# An antibody Fv against the mouse ORC1 BAH domain

The binder covers a surface of aromatic and aliphatic strand residues, flanked by short helices and charged loops, on the BAH domain of mouse origin recognition complex subunit 1. All structures and binding changes described here are computed predictions, not measurements.

Target: IHIKVGQFVLIQGEDNKKPYVAKLIELFQNGAEVPPKKCARVQWFVRFLEIPVSKRHLLGRSPPAQEIFWYDCSDWDNKINVETIIGPVQVVALAPEEVIPVDQKSEETLFVKLSWNKKDFAPLPPE

Starting Fv: VH: EVQLVQSGAEVKKPGSSVKVSCKASGGIFTSPNVSWVRQAPGQGLEWMGGIIDSHLTANYAQKFQGRVTITADESTSTAYMELSSLRSEDTAVYYCARIGPPYDFRLSSWGQGTLVTVSS VL: NFMLTQPHSVSESPGKTVTISCTRSSGNIGDEYVYWYQQRPGSAPTTVIYRNSERPSGVPDRFSGSIDSSSNSASLTISGLKTEDEADYYCQSVDDDTNGIVFGGGTKLTVL

Numbering is sequential along each chain. Binder residues are labelled VH or VL, and unlabelled residues belong to the target. Each step mutates the baseline, the best design so far.

## The aromatic patch and neighbouring loops

Step 1 is VH Tyr103Phe, in CDR-H3. The tyrosine lies against Trp44, Val46, Glu50 and Tyr71 and hydrogen-bonds to the Phe45 backbone. Carrying this mutation, the binder is predicted to attach slightly more firmly, and it becomes the baseline. Phenylalanine keeps the packing without the hydrogen bond, suggesting that the ring matters more than its hydroxyl.

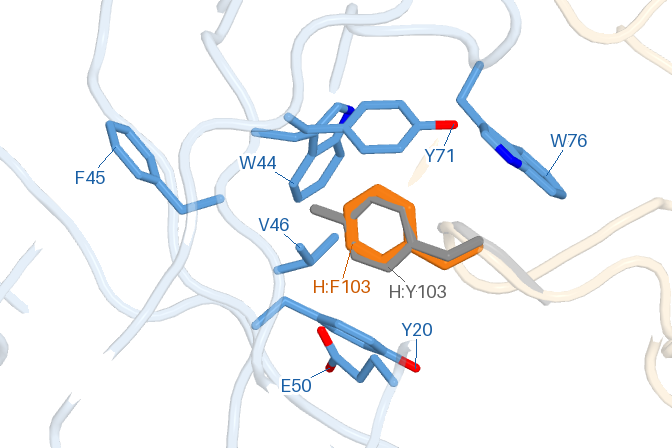
VH Tyr103Phe beside Trp44, Phe45 and Tyr71, with the old side chain gray, the new one orange and target residues blue. The close-ups each come from a single predicted structure, whose polar contacts are dashed; some don't hold up in repeat predictions, and the text doesn't count them.

Step 2, VH Asp53Ser, alters a CDR-H2 residue that grazes the loop from Ser74 to Asp77. The variant ties with the baseline on predicted affinity and is not kept. Serine makes no lasting contact, so the aspartate probably contributes little.

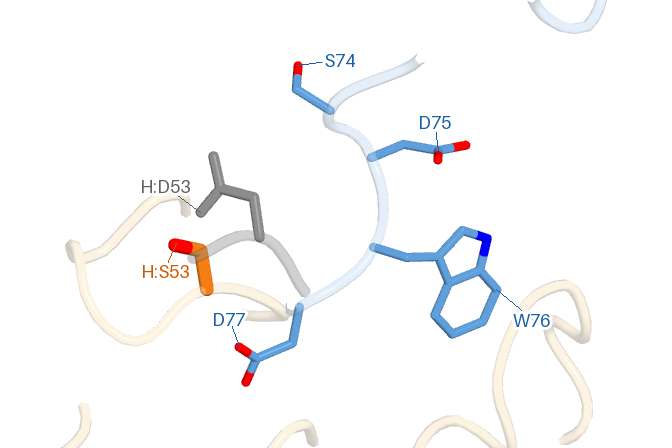
VH Asp53Ser beside the loop from Ser74 to Asp77.

Step 3, VL Asn99Gln, lengthens a CDR-L3 amide that hydrogen-bonds to Lys118. In modelled binding it is on par with the baseline, which stands. Glutamine only brushes Asp75 and Lys118, so that bond appears dispensable.

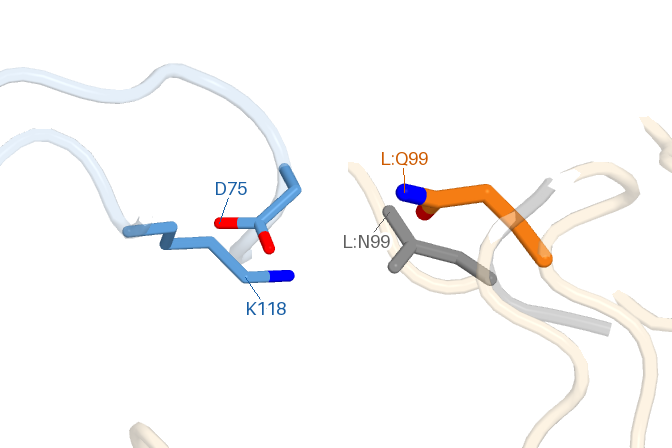
VL Asn99Gln with Asp75 and Lys118.

Step 4, VH Arg106Tyr, replaces a CDR-H3 arginine salt-bridged to Glu14 and Asp15. The binder is expected to attach about as firmly, and arginine stays. Tyrosine hydrogen-bonds to Asp15, perhaps offsetting part of the lost charge pairing.

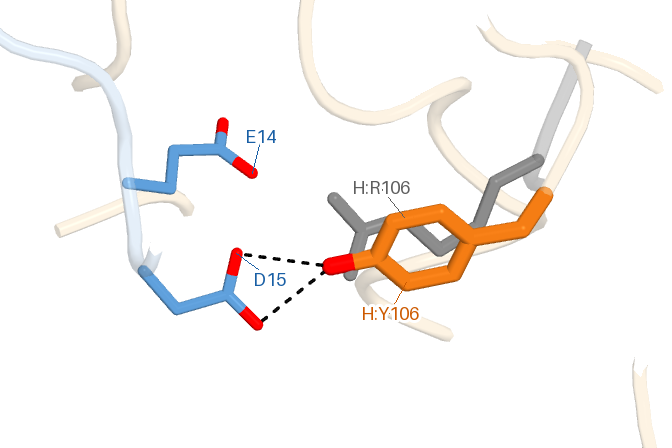
VH Arg106Tyr with Glu14 and Asp15.

## The surface around Glu50

Step 5 is VL Tyr33Phe, in CDR-L1. The tyrosine rests on Pro52 and hydrogen-bonds to the backbone of Glu50 and Ile51. The variant wins on predicted affinity and becomes the baseline. Phenylalanine lies against Glu50, Ile51 and Pro52, while VL Gly30 and VL Asp31 gain hydrogen bonds to Ser54. With no hydroxyl to satisfy, the ring may let the whole loop sit more snugly.

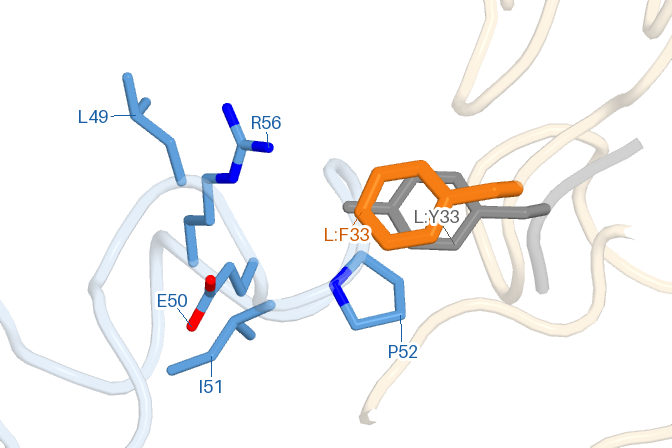
VL Tyr33Phe beside Glu50, Ile51 and Pro52.

Step 6, VH Phe103Tyr, restores the hydroxyl to a ring that now touches Trp44, Phe45, Val46, Glu50, Tyr71 and Trp76. Computed binding is on par with the baseline, so phenylalanine remains. Tyrosine hydrogen-bonds to Glu50 and the Phe45 backbone but loses Trp76. These bonds may roughly repay the cost of taking the hydroxyl out of water, and any preference for phenylalanine seems marginal.

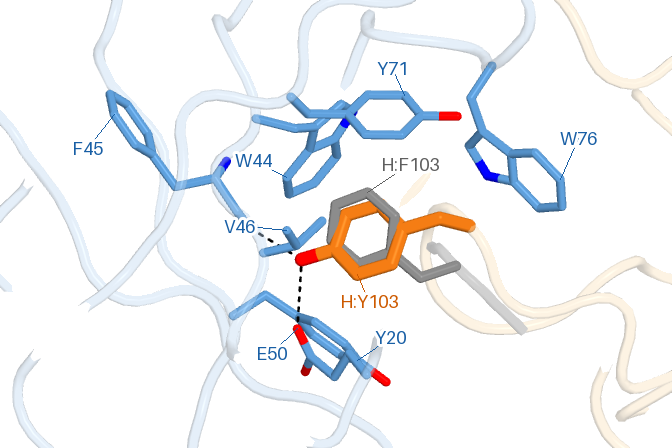
VH Phe103Tyr with Phe45, Glu50 and Trp76.

## The Ile11 patch and the Ser54 helix

Step 7 is VH Ile28Tyr, in CDR-H1. The isoleucine contacts Ile11, Tyr20 and Ile80, and its backbone pairs with that of Asn81. The binder is predicted to attach with similar firmness, and the baseline is unchanged. Tyrosine gives up Ile80, reaches Thr84 and hydrogen-bonds to the backbone of Gln12 and Glu14. The Asn81 pairing persists and may matter more than the side chain.

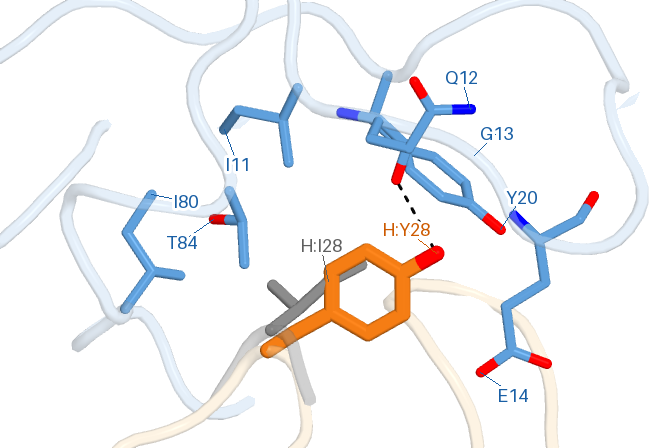
VH Ile28Tyr near Ile11, Gln12, Glu14 and Tyr20.

Step 8, VL Gly30Gln, adds a side chain where the CDR-L1 backbone hydrogen-bonds to Val53 and Ser54. The variant ties on modelled affinity and is set aside. Glutamine leans on both residues and keeps the Ser54 bonds but loses the one to Val53, plausibly an even trade.

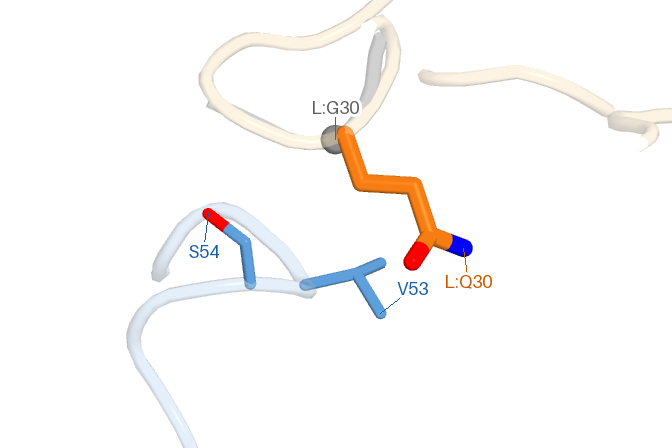
VL Gly30Gln with Val53 and Ser54.

Step 9, VH Ile28Gln, puts a polar group where isoleucine meets Ile11, Tyr20 and Ile80. Predicted binding is level with the baseline, and isoleucine stays. Glutamine exchanges that packing for contact with Thr84 and a hydrogen bond to the Gln12 backbone. The Asn81 pairing again survives, which may explain the tolerance.

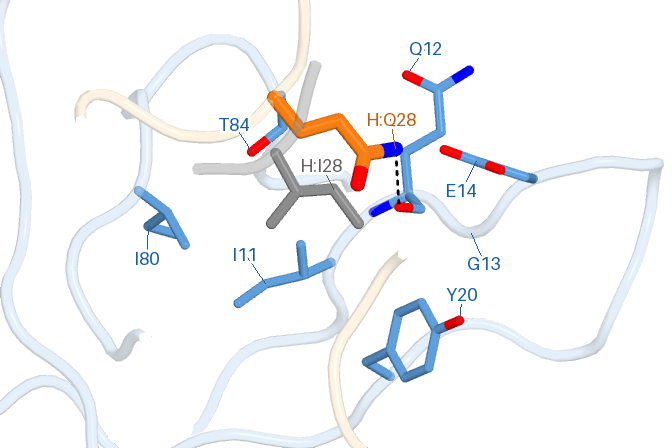
VH Ile28Gln near Ile11, Gln12 and Thr84.

## The loop from Gly13 to Lys17

Step 10, VH Arg106His, changes the arginine paired with Glu14 and Asp15. The binder is expected to hold about equally firmly, and the mutation is dropped. Histidine has no stable target contact, suggesting that these salt bridges bring little net benefit, as is common for charges exposed to water.

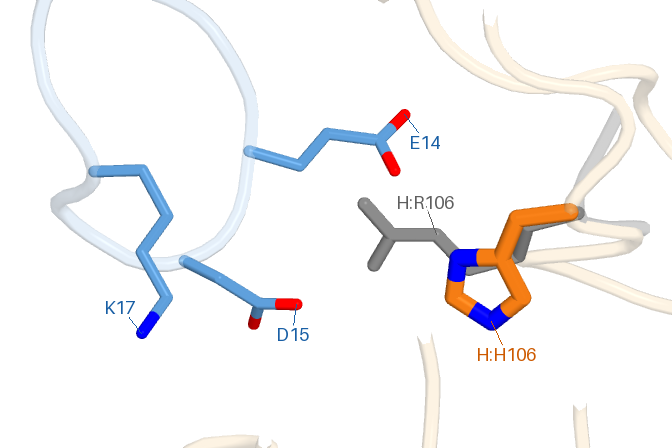
VH Arg106His with Glu14, Asp15 and Lys17.

Step 11, VH Pro101Asp, replaces a CDR-H3 proline that sits against Glu14 and Tyr20. The variant wins on computed affinity and becomes the baseline. Aspartate retains those contacts, adds Gly13, forms a salt bridge with Lys17, and hydrogen-bonds to Tyr20 and the Glu14 backbone. This network around a short carboxylate probably outweighs repulsion from the nearby Glu14 side chain.

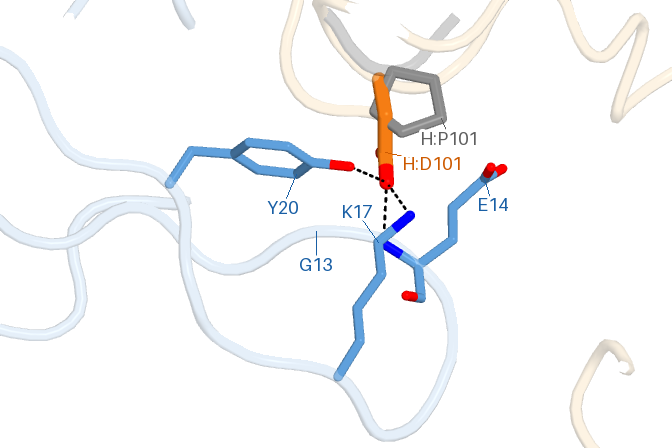
VH Pro101Asp among Gly13, Glu14, Lys17 and Tyr20.

## The rim and the hydrophobic patches

Step 12, VL Asn28Tyr, enlarges a CDR-L1 residue that only skims Ser54. Modelled binding is on par with the baseline, which is retained. Tyrosine engages Ser54 no more closely, so the position is probably too peripheral to matter.

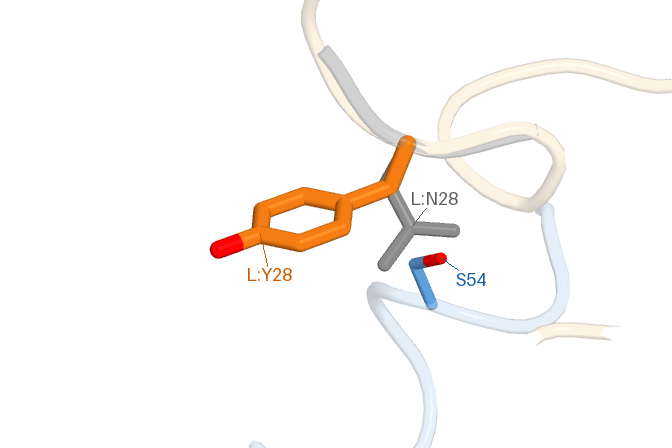
VL Asn28Tyr near Ser54.

Step 13, VH Phe103Trp, enlarges the ring surrounded by Tyr20, Trp44, Phe45, Val46, Glu50, Tyr71 and Trp76. The binder is predicted to attach about as firmly, and phenylalanine stays. Tryptophan keeps the same neighbours and adds a hydrogen bond to Glu50, implying that a phenyl ring already supplies the useful packing.

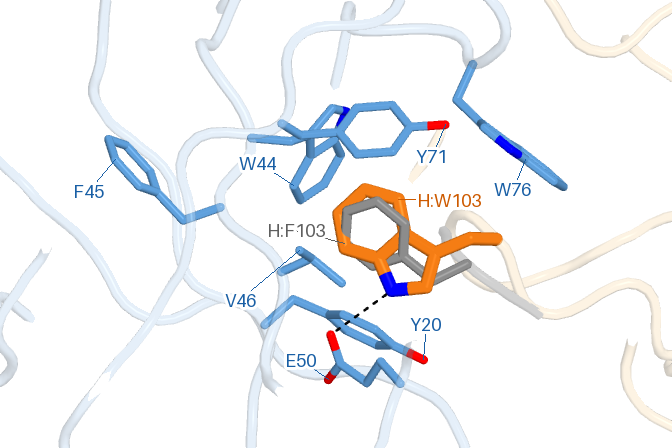
VH Phe103Trp among Trp44, Glu50, Tyr71 and Trp76.

Step 14, VH Ile28Thr, shortens a side chain touching Ile11, Tyr20, Ile80 and Thr84. The variant ties on predicted affinity and is not carried forward. Threonine keeps only Ile80 and the Asn81 pairing, consistent with a position that works mainly through its backbone.

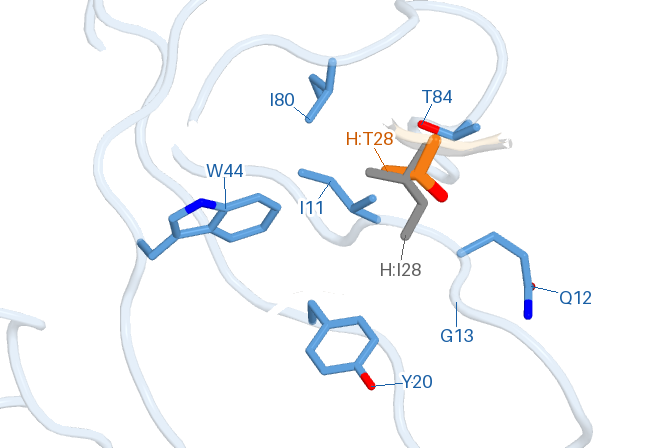
VH Ile28Thr near Ile11, Tyr20, Ile80 and Thr84.

## The interface as a whole

The best design combines VH Pro101Asp/Tyr103Phe with VL Tyr33Phe and is predicted to bind far better than the starting Fv, with a confidently modelled interface.

Final Fv: VH: EVQLVQSGAEVKKPGSSVKVSCKASGGIFTSPNVSWVRQAPGQGLEWMGGIIDSHLTANYAQKFQGRVTITADESTSTAYMELSSLRSEDTAVYYCARIGDPFDFRLSSWGQGTLVTVSS VL: NFMLTQPHSVSESPGKTVTISCTRSSGNIGDEFVYWYQQRPGSAPTTVIYRNSERPSGVPDRFSGSIDSSSNSASLTISGLKTEDEADYYCQSVDDDTNGIVFGGGTKLTVL

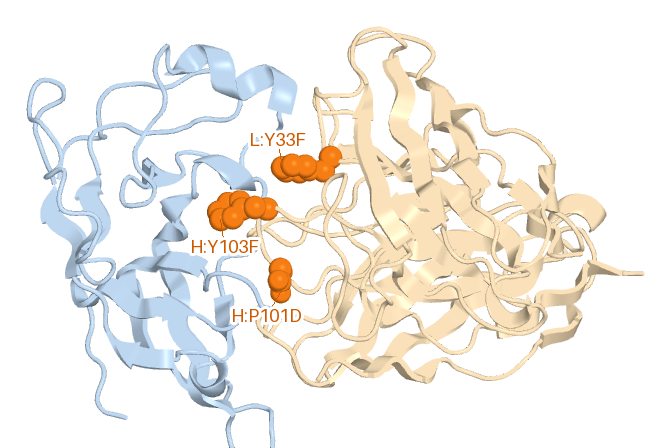
The final complex, with the target pale blue, the binder pale orange and side chains that differ from the start as orange spheres.

The predictions favor aspartate at VH 101, where it can engage Lys17, Tyr20 and the Glu14 backbone, and phenylalanine at VL 33, against Glu50 to Pro52. At VH 103, each aromatic ring tried suits the patch around Trp44 and Tyr71, with phenylalanine ahead slightly at most. Backbone hydrogen bonds from CDR-H1 to Lys79 and Asn81, and from CDR-L1 to Ser54, flank these contacts.

The models disfavor proline at VH 101 and tyrosine at VL 33 relative to those choices. They also argue against adding bulk or hydrogen bonds for their own sake: extra polar contacts at VH 103 bring no predicted gain, nor do the substitutions tried at VH 28, 53 and 106 or VL 28, 30 and 99.